Fitting a nanobody to a bacterial BLUF domain

The site on this bacterial BLUF domain-containing protein poses a mixed chemical problem. Its strands and neighbouring helices present oily side chains beside polar backbone groups and charged residues. A binder must cover the oily surface without leaving buried polar groups short of partners.

Target sequence: MHHIIYLSLAVKPFTSEQLEKLLAVARRRNTELAITGILFYGNERFLQVLEGEEEAVRAVYASIKRDPRHQNIITYANKPITQRAFTLP

Starting nanobody: QVQLVESGGGLVQAGGSLRLSCAASGATSGIAARTWFRQAPGKEREFVAAVILAIGFTTYLPSVKGRFTISRDNAKNTVYLQMSSLKPEDTAVYYCGGLRGYDYYEGGKPDYWGQGTQVTVSS

Folding the sequences together gives this model.
């Protein structure tokens, strides 16, 4: 079990519709990969926790880092954990 | 059912301090984050602060960072917003919110809201 926590800056502000689309895609992907966590967006910044199997979490984070819709990505944690803290993808 | 109840609002002079409380009751075990929002007259509700309960991570609206602090008392199911160096533009109704699992938020809605508490900062 592994988690990654990051903060980033949106390149442009997201509308509510754009956020709903982002959430739908993220929830589907995370469900398929057995990833749980939280994605927070506020003040043009994303904060996300990803929990799951190391390979899945690392692969998702690599894709997130390549996403051109945000920048200035700061990794706060990227390490093994003993158990999940979140129940929803 | 989850109930969130804010308290601690009031009238304060510019430069002053105020501490808001938000007590949670009911089926709170599914709440992943606790938040504060505010709504000034004629404006949309805006994010102020959040804490992610499992890891203690906090984040703030840039204009309040360094002046406001979100904290929690898990034994009491209560979060606080300590406000310092208050300015007239901080005048608003302050709402606490609760988020289950994943969701985000700026302009979006927490899953649970309190009733709000008025904060008025006089010049």
């Amino acid at each position: 079990m592994h988690h990654i926590i990051y903060l980033s800056l949106a390149v442009k502000p997201f509308t509510s519709e754009q956020l709903e689309k982002l959430l739908a895609v993220a929830r589907r992907r995370n469900t398929e990969l057995a990833i749980t966590g939280i994605l927070f967006y506020g003040n043009e910044r994303f904060l996300q926790v990803l929990e799951g199997e190391e390979e899945a979490v690392r692969a998702v984070y690599a894709s997130i880092k390549r996403d051109p819709r945000h920048q200035n990505i700061i990794t706060y944690a990227n390490k093994p954990i003993t158990q999940r803290a979140f129940t929803l993808p | 059912q989850v109930q969130l109840v804010e308290s601690g609002g009031g009238l304060v002079q510019a430069g002053g301090s105020l501490r808001l409380s938000c007590a949670a009751s009911g089926a709170t075990s599914g709440i992943a984050a606790r938040t504060w929002f505010r709504q000034a007259p004629g404006k949309e509700r805006e994010f102020v602060a959040a804490v992610i309960l499992a890891i203690g991570f906090t984040t703030y609206l840039p204009s309040v960072k360094g002046r406001f602090t979100i904290s929690r008392d898990n034994a009491k199911n209560t979060v606080y917003l300590q406000m310092s160096s208050l300015k007239p533009e901080d005048t608003a109704v302050y709402y606490c919110g609760g988020l289950r699992g994943y969701d985000y938020y700026e302009g979006g809605k927490p899953d649970y809201w309190g009733q709000g508490t008025q904060v008025t900062v006089s010049s």

Numbering runs sequentially along each chain rather than by an antibody scheme. All structures and outcomes here are computed, and none has been confirmed by experiment. Each mutant is made from the running best, initially the starting nanobody, and compared with it. Substitutions are always in the binder, whose binding loops are CDR1, CDR2 and CDR3.

Problem: Binder F57 in CDR2 rests against target L47 and Y76, while Y105 in CDR3 grazes target Y41. Is F57R with Y105F predicted to compromise recognition?

Solution: Yes, predicted recognition is compromised, and the mutant cannot be placed reliably. Arginine may suit the oily patch poorly, but the loss of the tyrosine hydroxyl could also matter.

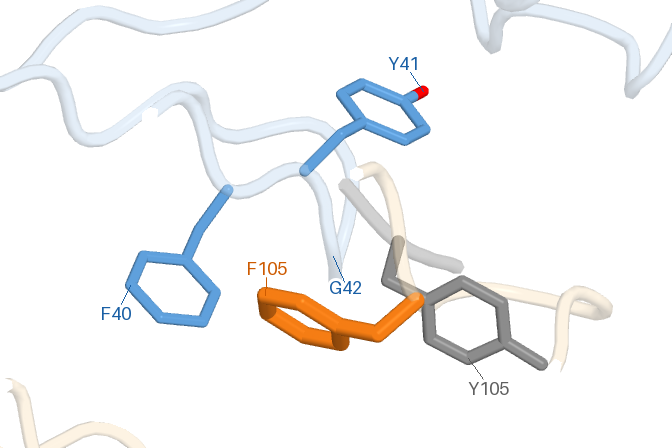
Y105F near target F40, Y41 and G42, with the old side chain gray, the new one orange and target residues blue. The close-ups each come from a single predicted structure, whose polar contacts are dashed; the text follows the consensus of the predictions, so the two can differ.

Problem: Binder Y105 makes only glancing contact with target Y41. How does Y105L fare against the running best?

Solution: It is predicted to fare about equally and is not kept. The pose shifts: L105 meets target F40 and forms a backbone hydrogen bond with Y41, and binder Y104 reaches target L19. Binder D103 loses its salt bridge to target R27, so gains and losses may cancel.

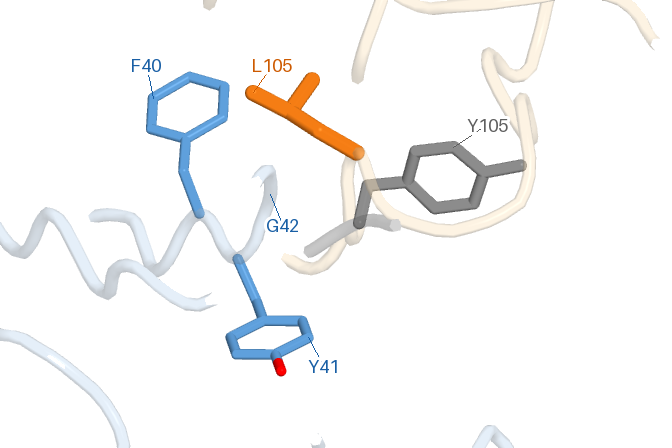
Y105L near target F40, Y41 and G42.

Problem: In CDR3, Y102 brushes target R27, G37, I38 and L88. Binder E106 lies against target Y41 and G42 and hydrogen-bonds to the backbones of Y41 and N43. Would swapping in Y102G with E106Q improve the design?

Solution: No, it is a lateral change in the prediction and is not kept. The mutant's pose is uncertain, so contacts cannot explain the tie.

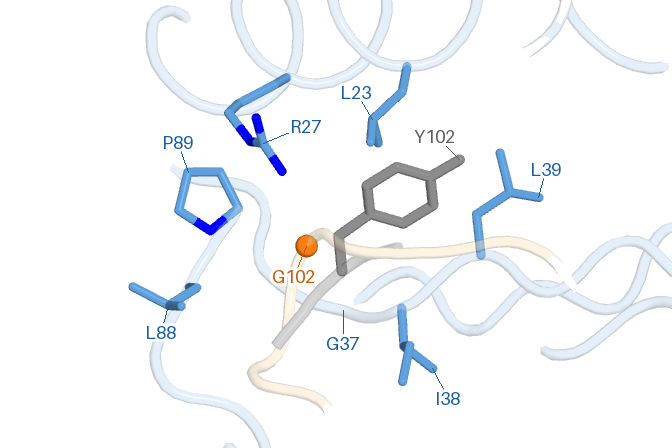
Y102G near target R27, G37, I38 and L88.

Problem: Binder D103 in CDR3 forms a salt bridge with target R27. Could D103G weaken the interaction?

Solution: Unlikely; it is predicted to strengthen it, and this mutant becomes the running best. G103 only skims target L23, R27 and L39, while binder Y102 gains contact with target G37. Holding a carboxylate beside those leucines may cost more than the salt bridge repays.

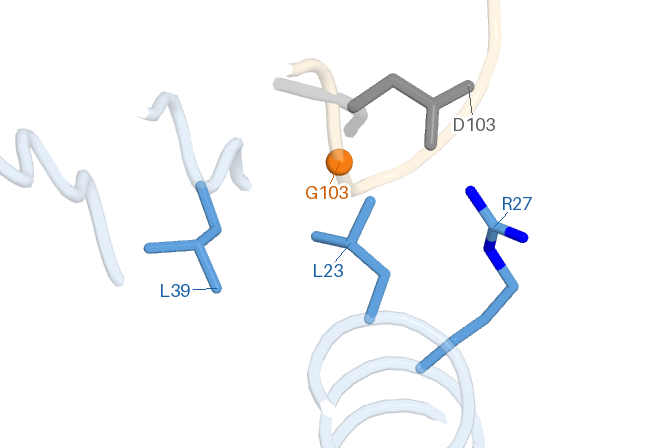
D103G near target L23, R27 and L39.

Problem: In CDR3, G101 grazes target I38 and L88. Binder Y105 now lies against target L19, E20, L23 and Y41 and hydrogen-bonds to E20. Does G101Y with Y105N compromise recognition?

Solution: Yes, predicted recognition suffers, and the running best stays. Y101 reaches target F86 and L88, but N105 holds no consistent contact. Binder Y102 leaves target G37, and binder E106 loses its backbone hydrogen bond to target Y41. The new ring apparently fails to offset these losses.

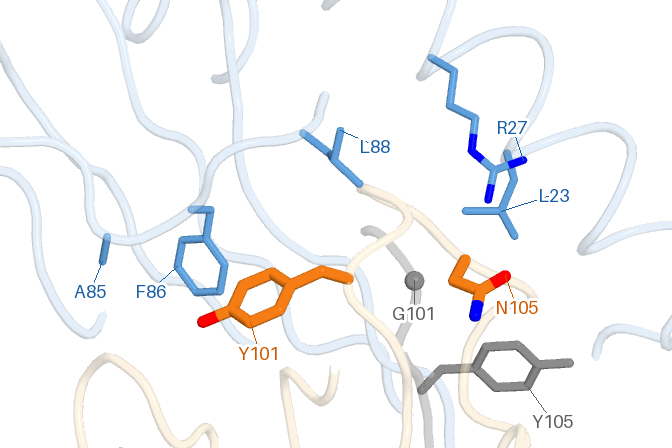
Y105N and G101Y near target L23, R27, F86 and L88, with the old binder laid onto the new pose.

Problem: In CDR2, I52 nestles among target I38, F40, L47 and F86, and binder F57 touches target L47. How does I52V with F57S fare?

Solution: It is predicted to fare far worse and has no dependable pose. Both side chains shrink, which plausibly leaves the hydrophobic patch poorly covered.

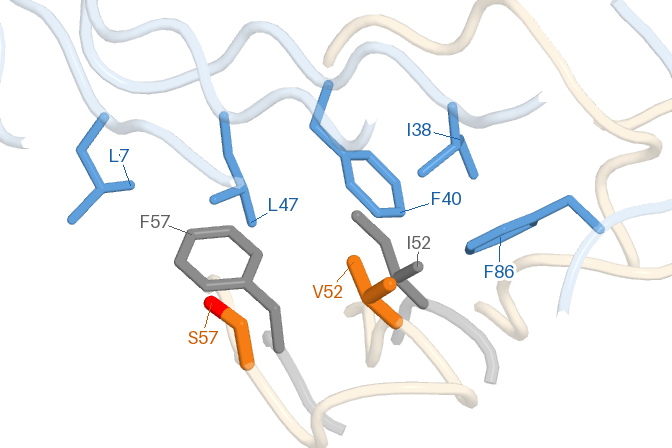
I52V and F57S near target I38, F40, L47 and F86.

Problem: Binder I52 and F57 share target L47, with I52 also meeting I38, F40 and F86. Would swapping in I52L with F57I be an improvement?

Solution: No, it is a predicted setback, with an unresolved pose. Both replacements are hydrophobic, so shape probably matters too, though neither can be blamed individually.

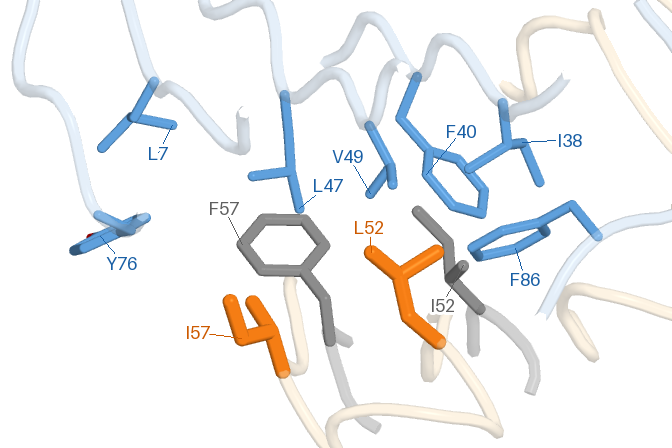
I52L and F57I near target I38, F40, L47 and F86.

Problem: Binder I52 sits in the cluster around target F40, and binder Y105 spans target L19, E20, L23 and Y41. Could I52Y with Y105N weaken the interaction?

Solution: Yes, it is predicted to weaken it greatly, and no trustworthy pose emerges. Tyrosine may crowd the cluster, while asparagine offers the leucines little nonpolar surface.

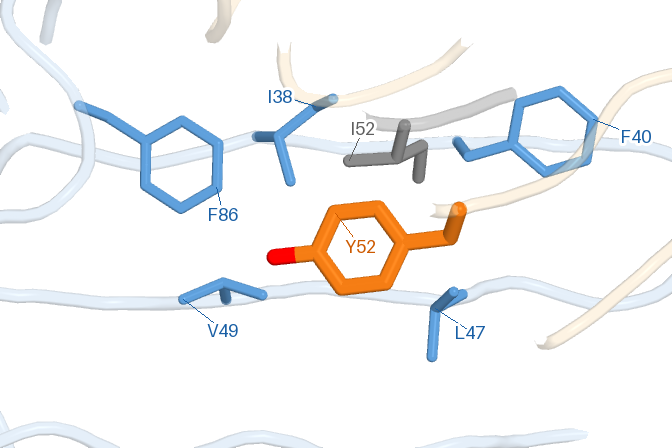
I52Y near target I38, F40, L47 and F86.

Problem: Binder Y102 contacts target R27, N30 and G37, and binder G103 skims target L23, R27 and L39. Does Y102H with G103L compromise recognition?

Solution: No, predicted recognition is about the same, and the pair is not kept. H102 meets target L23 and R27 and forms a backbone hydrogen bond with L39, while L103 lies against target L19, L23 and L39. Leucine fits here, suggesting that aspartate's drawback is charge more than size.

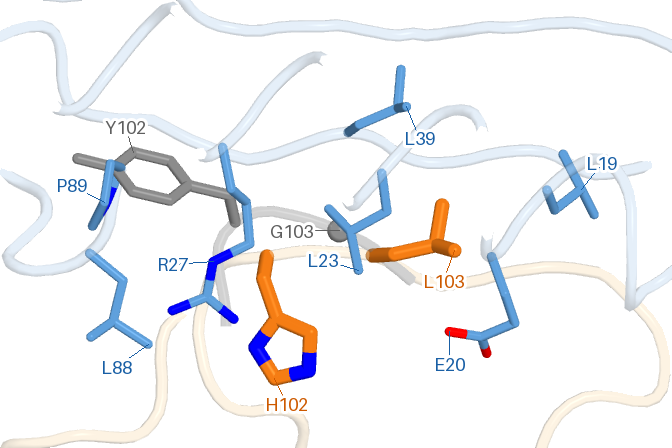
Y102H and G103L near target L19, L23, R27 and L39.

Problem: Binder A54 in CDR2 touches target A85 and F86, and binder G103 lies lightly by target L23, R27 and L39. How does A54G with G103D fare?

Solution: It is predicted to fare worse, and its placement is uncertain. This fits the earlier gain from removing the aspartate, although losing the alanine methyl may contribute.

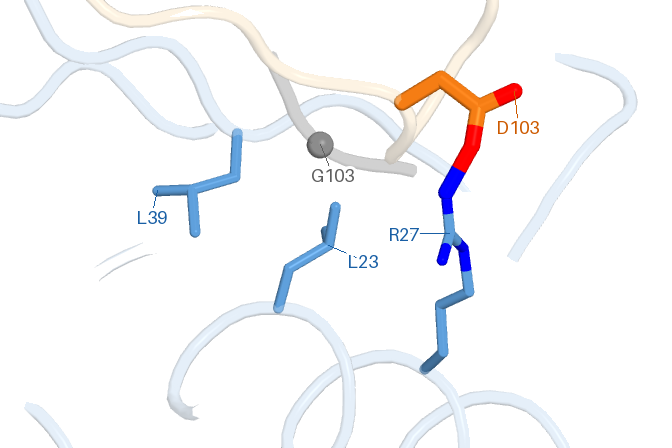
G103D near target L23, R27 and L39.

Problem: Binder G101 just reaches target I38 and L88. Would swapping in G101W improve the design?

Solution: No, it is a predicted setback, without a reliable pose. Both mutants with a ring here fall behind, so the loop may need glycine's small size or backbone freedom.

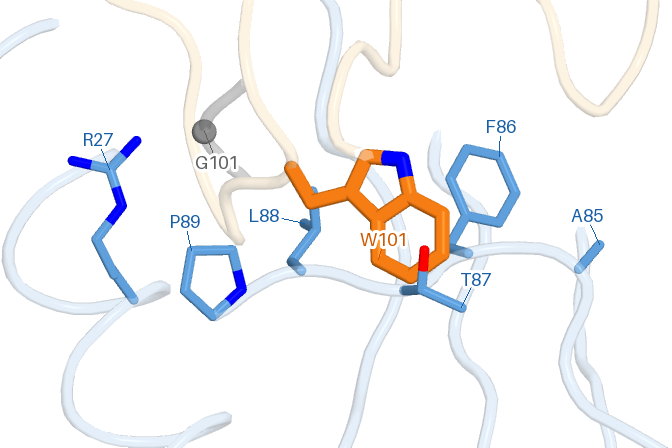
G101W near target R27, F86, L88 and P89, with the mutant laid onto the earlier design's pose.

Problem: Binder F57 contacts target L47, and binder Y102 contacts target R27, N30 and G37. Could F57W with Y102S weaken the interaction?

Solution: Unlikely; it is predicted to strengthen it greatly, giving a new running best. W57 covers target F40 as well as L47. S102 forms a backbone hydrogen bond with target L39, touches L88 and P89, and hydrogen-bonds to the P89 backbone. The broader ring may cover more oily surface while serine lets CDR3 approach the strand, but their shares cannot be separated.

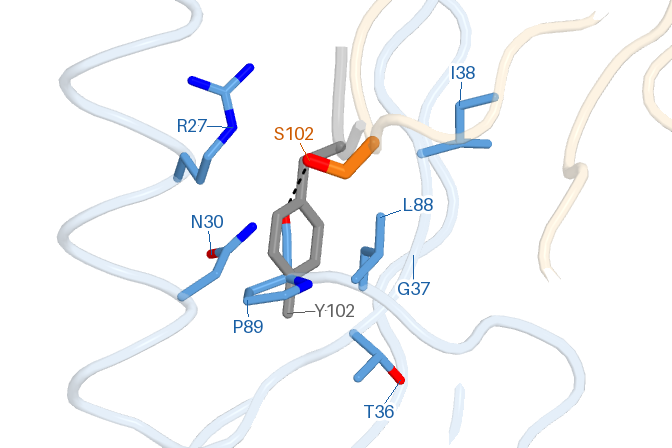
Y102S near target R27, G37, L88 and P89.

Problem: Binder T59 in CDR2 touches target F40 and hydrogen-bonds to N43. Binder Y105 lies along target S16, L19, E20, L23 and Y41, with a hydrogen bond to E20. Does T59M with Y105K compromise recognition?

Solution: Yes, predicted recognition is severely compromised, and no pose is convincing. Methionine lacks threonine's hydroxyl, and lysine brings charge near leucines; either could outweigh any attraction to target E20.

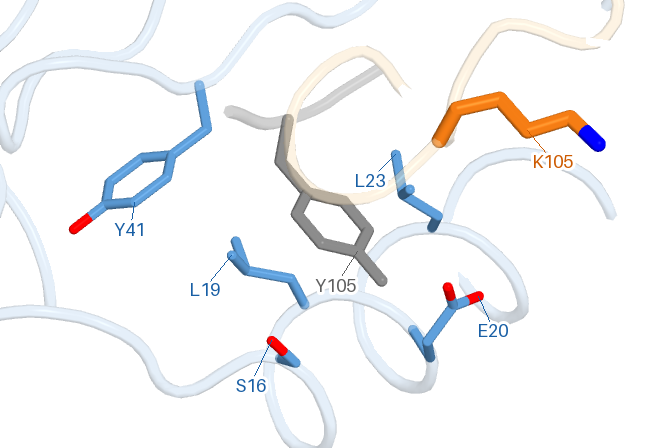
Y105K near target S16, L19, E20, L23 and Y41, with the mutant laid onto the earlier design's pose.

Problem: In CDR3, Y104 rests on target F40 and makes backbone hydrogen bonds with L39 and Y41, while binder P110 has no lasting target contact. How does Y104S with P110Y fare?

Solution: It is predicted to fare far better and becomes the running best. S104 hydrogen-bonds to the target Y41 backbone, and Y110 makes no consistent contact. Binder A33 and L99 gain target F40, while binder T59 leaves it and binder Y60 loses a hydrogen bond to target N43. Binder S102 exchanges its backbone-to-backbone bond with target L39 for another hydrogen bond to that backbone. Removing the ring may let other residues close around F40, though an indirect effect of P110Y remains possible.

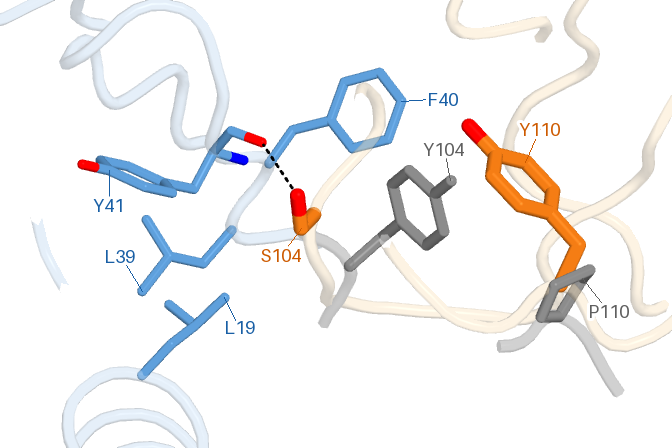
Y104S and P110Y with target L19, L39, F40 and Y41.

Problem: Binder W57 covers target F40 and L47. Binder S102 touches target L23 and L39 and hydrogen-bonds to the L39 backbone. Would swapping in W57F with S102Y be an improvement?

Solution: No, it is a large predicted setback. The pose shifts, putting F57 against target L47 and Y76, and Y102 against target L23, R27 and P89. Despite some new contacts, binder A33 and I52 leave target F40, and binder G103 loses its backbone bond to target Y41. This reversal supports the value of W57 and S102 as a pair.

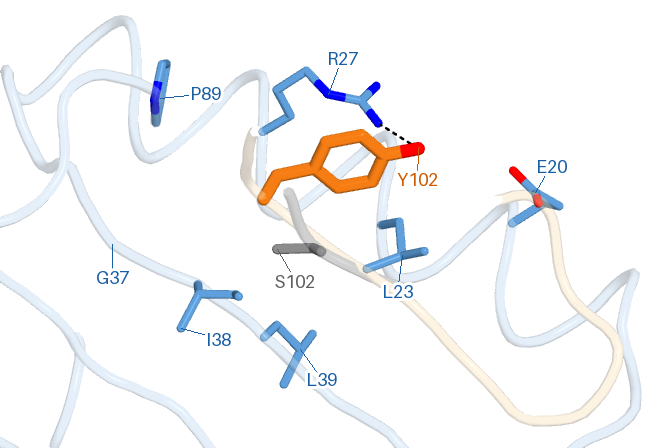
S102Y near target L23, R27, L39 and P89.

Problem: Binder I55 in CDR2 contacts target I5 and F86, and binder S102 sits against target L23 and L39, bonded to the L39 backbone. Could I55F with S102Y weaken the interaction?

Solution: Yes, a large weakening is predicted. F55 adds target V49, Y102 adds target A26, R27, P89 and a hydrogen bond to N30, and binder G101 gains a backbone bond with target L39. Yet binder A50, W57 and Y105 all leave target F40. Both mutants carrying S102Y lose F40 contacts, which casts suspicion on that tyrosine without isolating it.

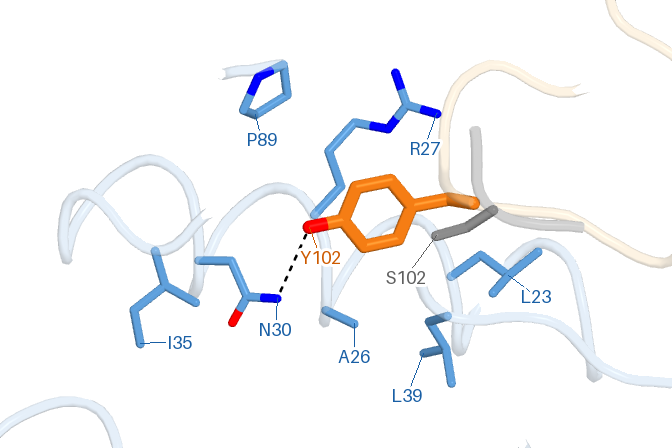
S102Y near target L23, A26, R27, N30 and L39.

Problem: Binder A33 in CDR1 touches target F40, and binder S102 meets target L23 and hydrogen-bonds to L39. Does A33S with S102G compromise recognition?

Solution: Yes, predicted recognition declines, and the running best stays. S33 keeps target F40, but G102 only brushes target L23, R27, I38 and L39. Binder S104 loses its bond to target Y41, and binder E106 its packing against target N43. Serine at 102 may steady the loop, though a hydroxyl beside F40 could also hurt.

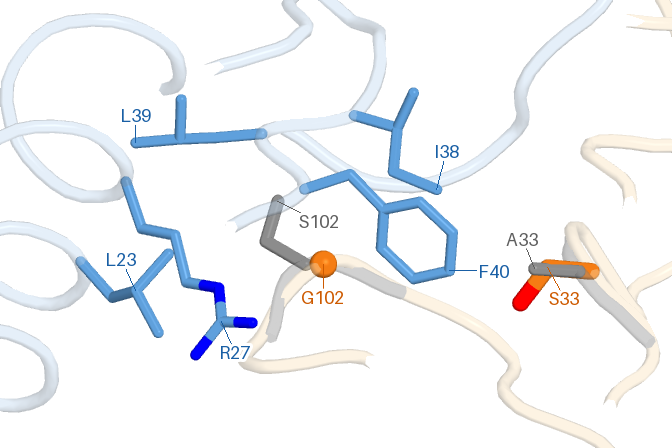
S102G and A33S near target L23, R27, L39 and F40.

The overall best carries F57W, Y102S, D103G, Y104S and P110Y. It is predicted to bind far better than the start, and its interface is modelled with confidence.

Final nanobody: QVQLVESGGGLVQAGGSLRLSCAASGATSGIAARTWFRQAPGKEREFVAAVILAIGWTTYLPSVKGRFTISRDNAKNTVYLQMSSLKPEDTAVYYCGGLRGSGSYEGGKYDYWGQGTQVTVSS

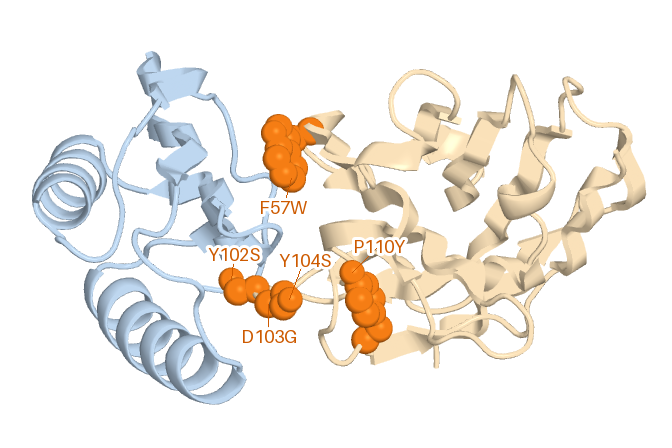
The final complex, with the target pale blue, the binder pale orange and side chains that differ from the start as orange spheres.

The predictions favor a close hydrophobic fit around target F40, supplied by binder A33, A50, I52, W57, L99 and Y105. Binder I52 and W57 also cover target L47, while binder A32, I52, A54 and I55 meet target F86. Isoleucine at 52 and tryptophan at 57 are the preferred shapes, though both are judged only through paired substitutions.

Along target L39 to N43, the predictions favor backbone hydrogen bonding: small binder residues S102, G103 and S104 follow the strand, and binder Y105 and E106 continue the pairing. They disfavor aspartate at 103, rings at 101 and, less certainly, tyrosine at 102 or 104 and small or charged replacements at 57. Extra contacts elsewhere do not appear to repay a looser hold on target F40.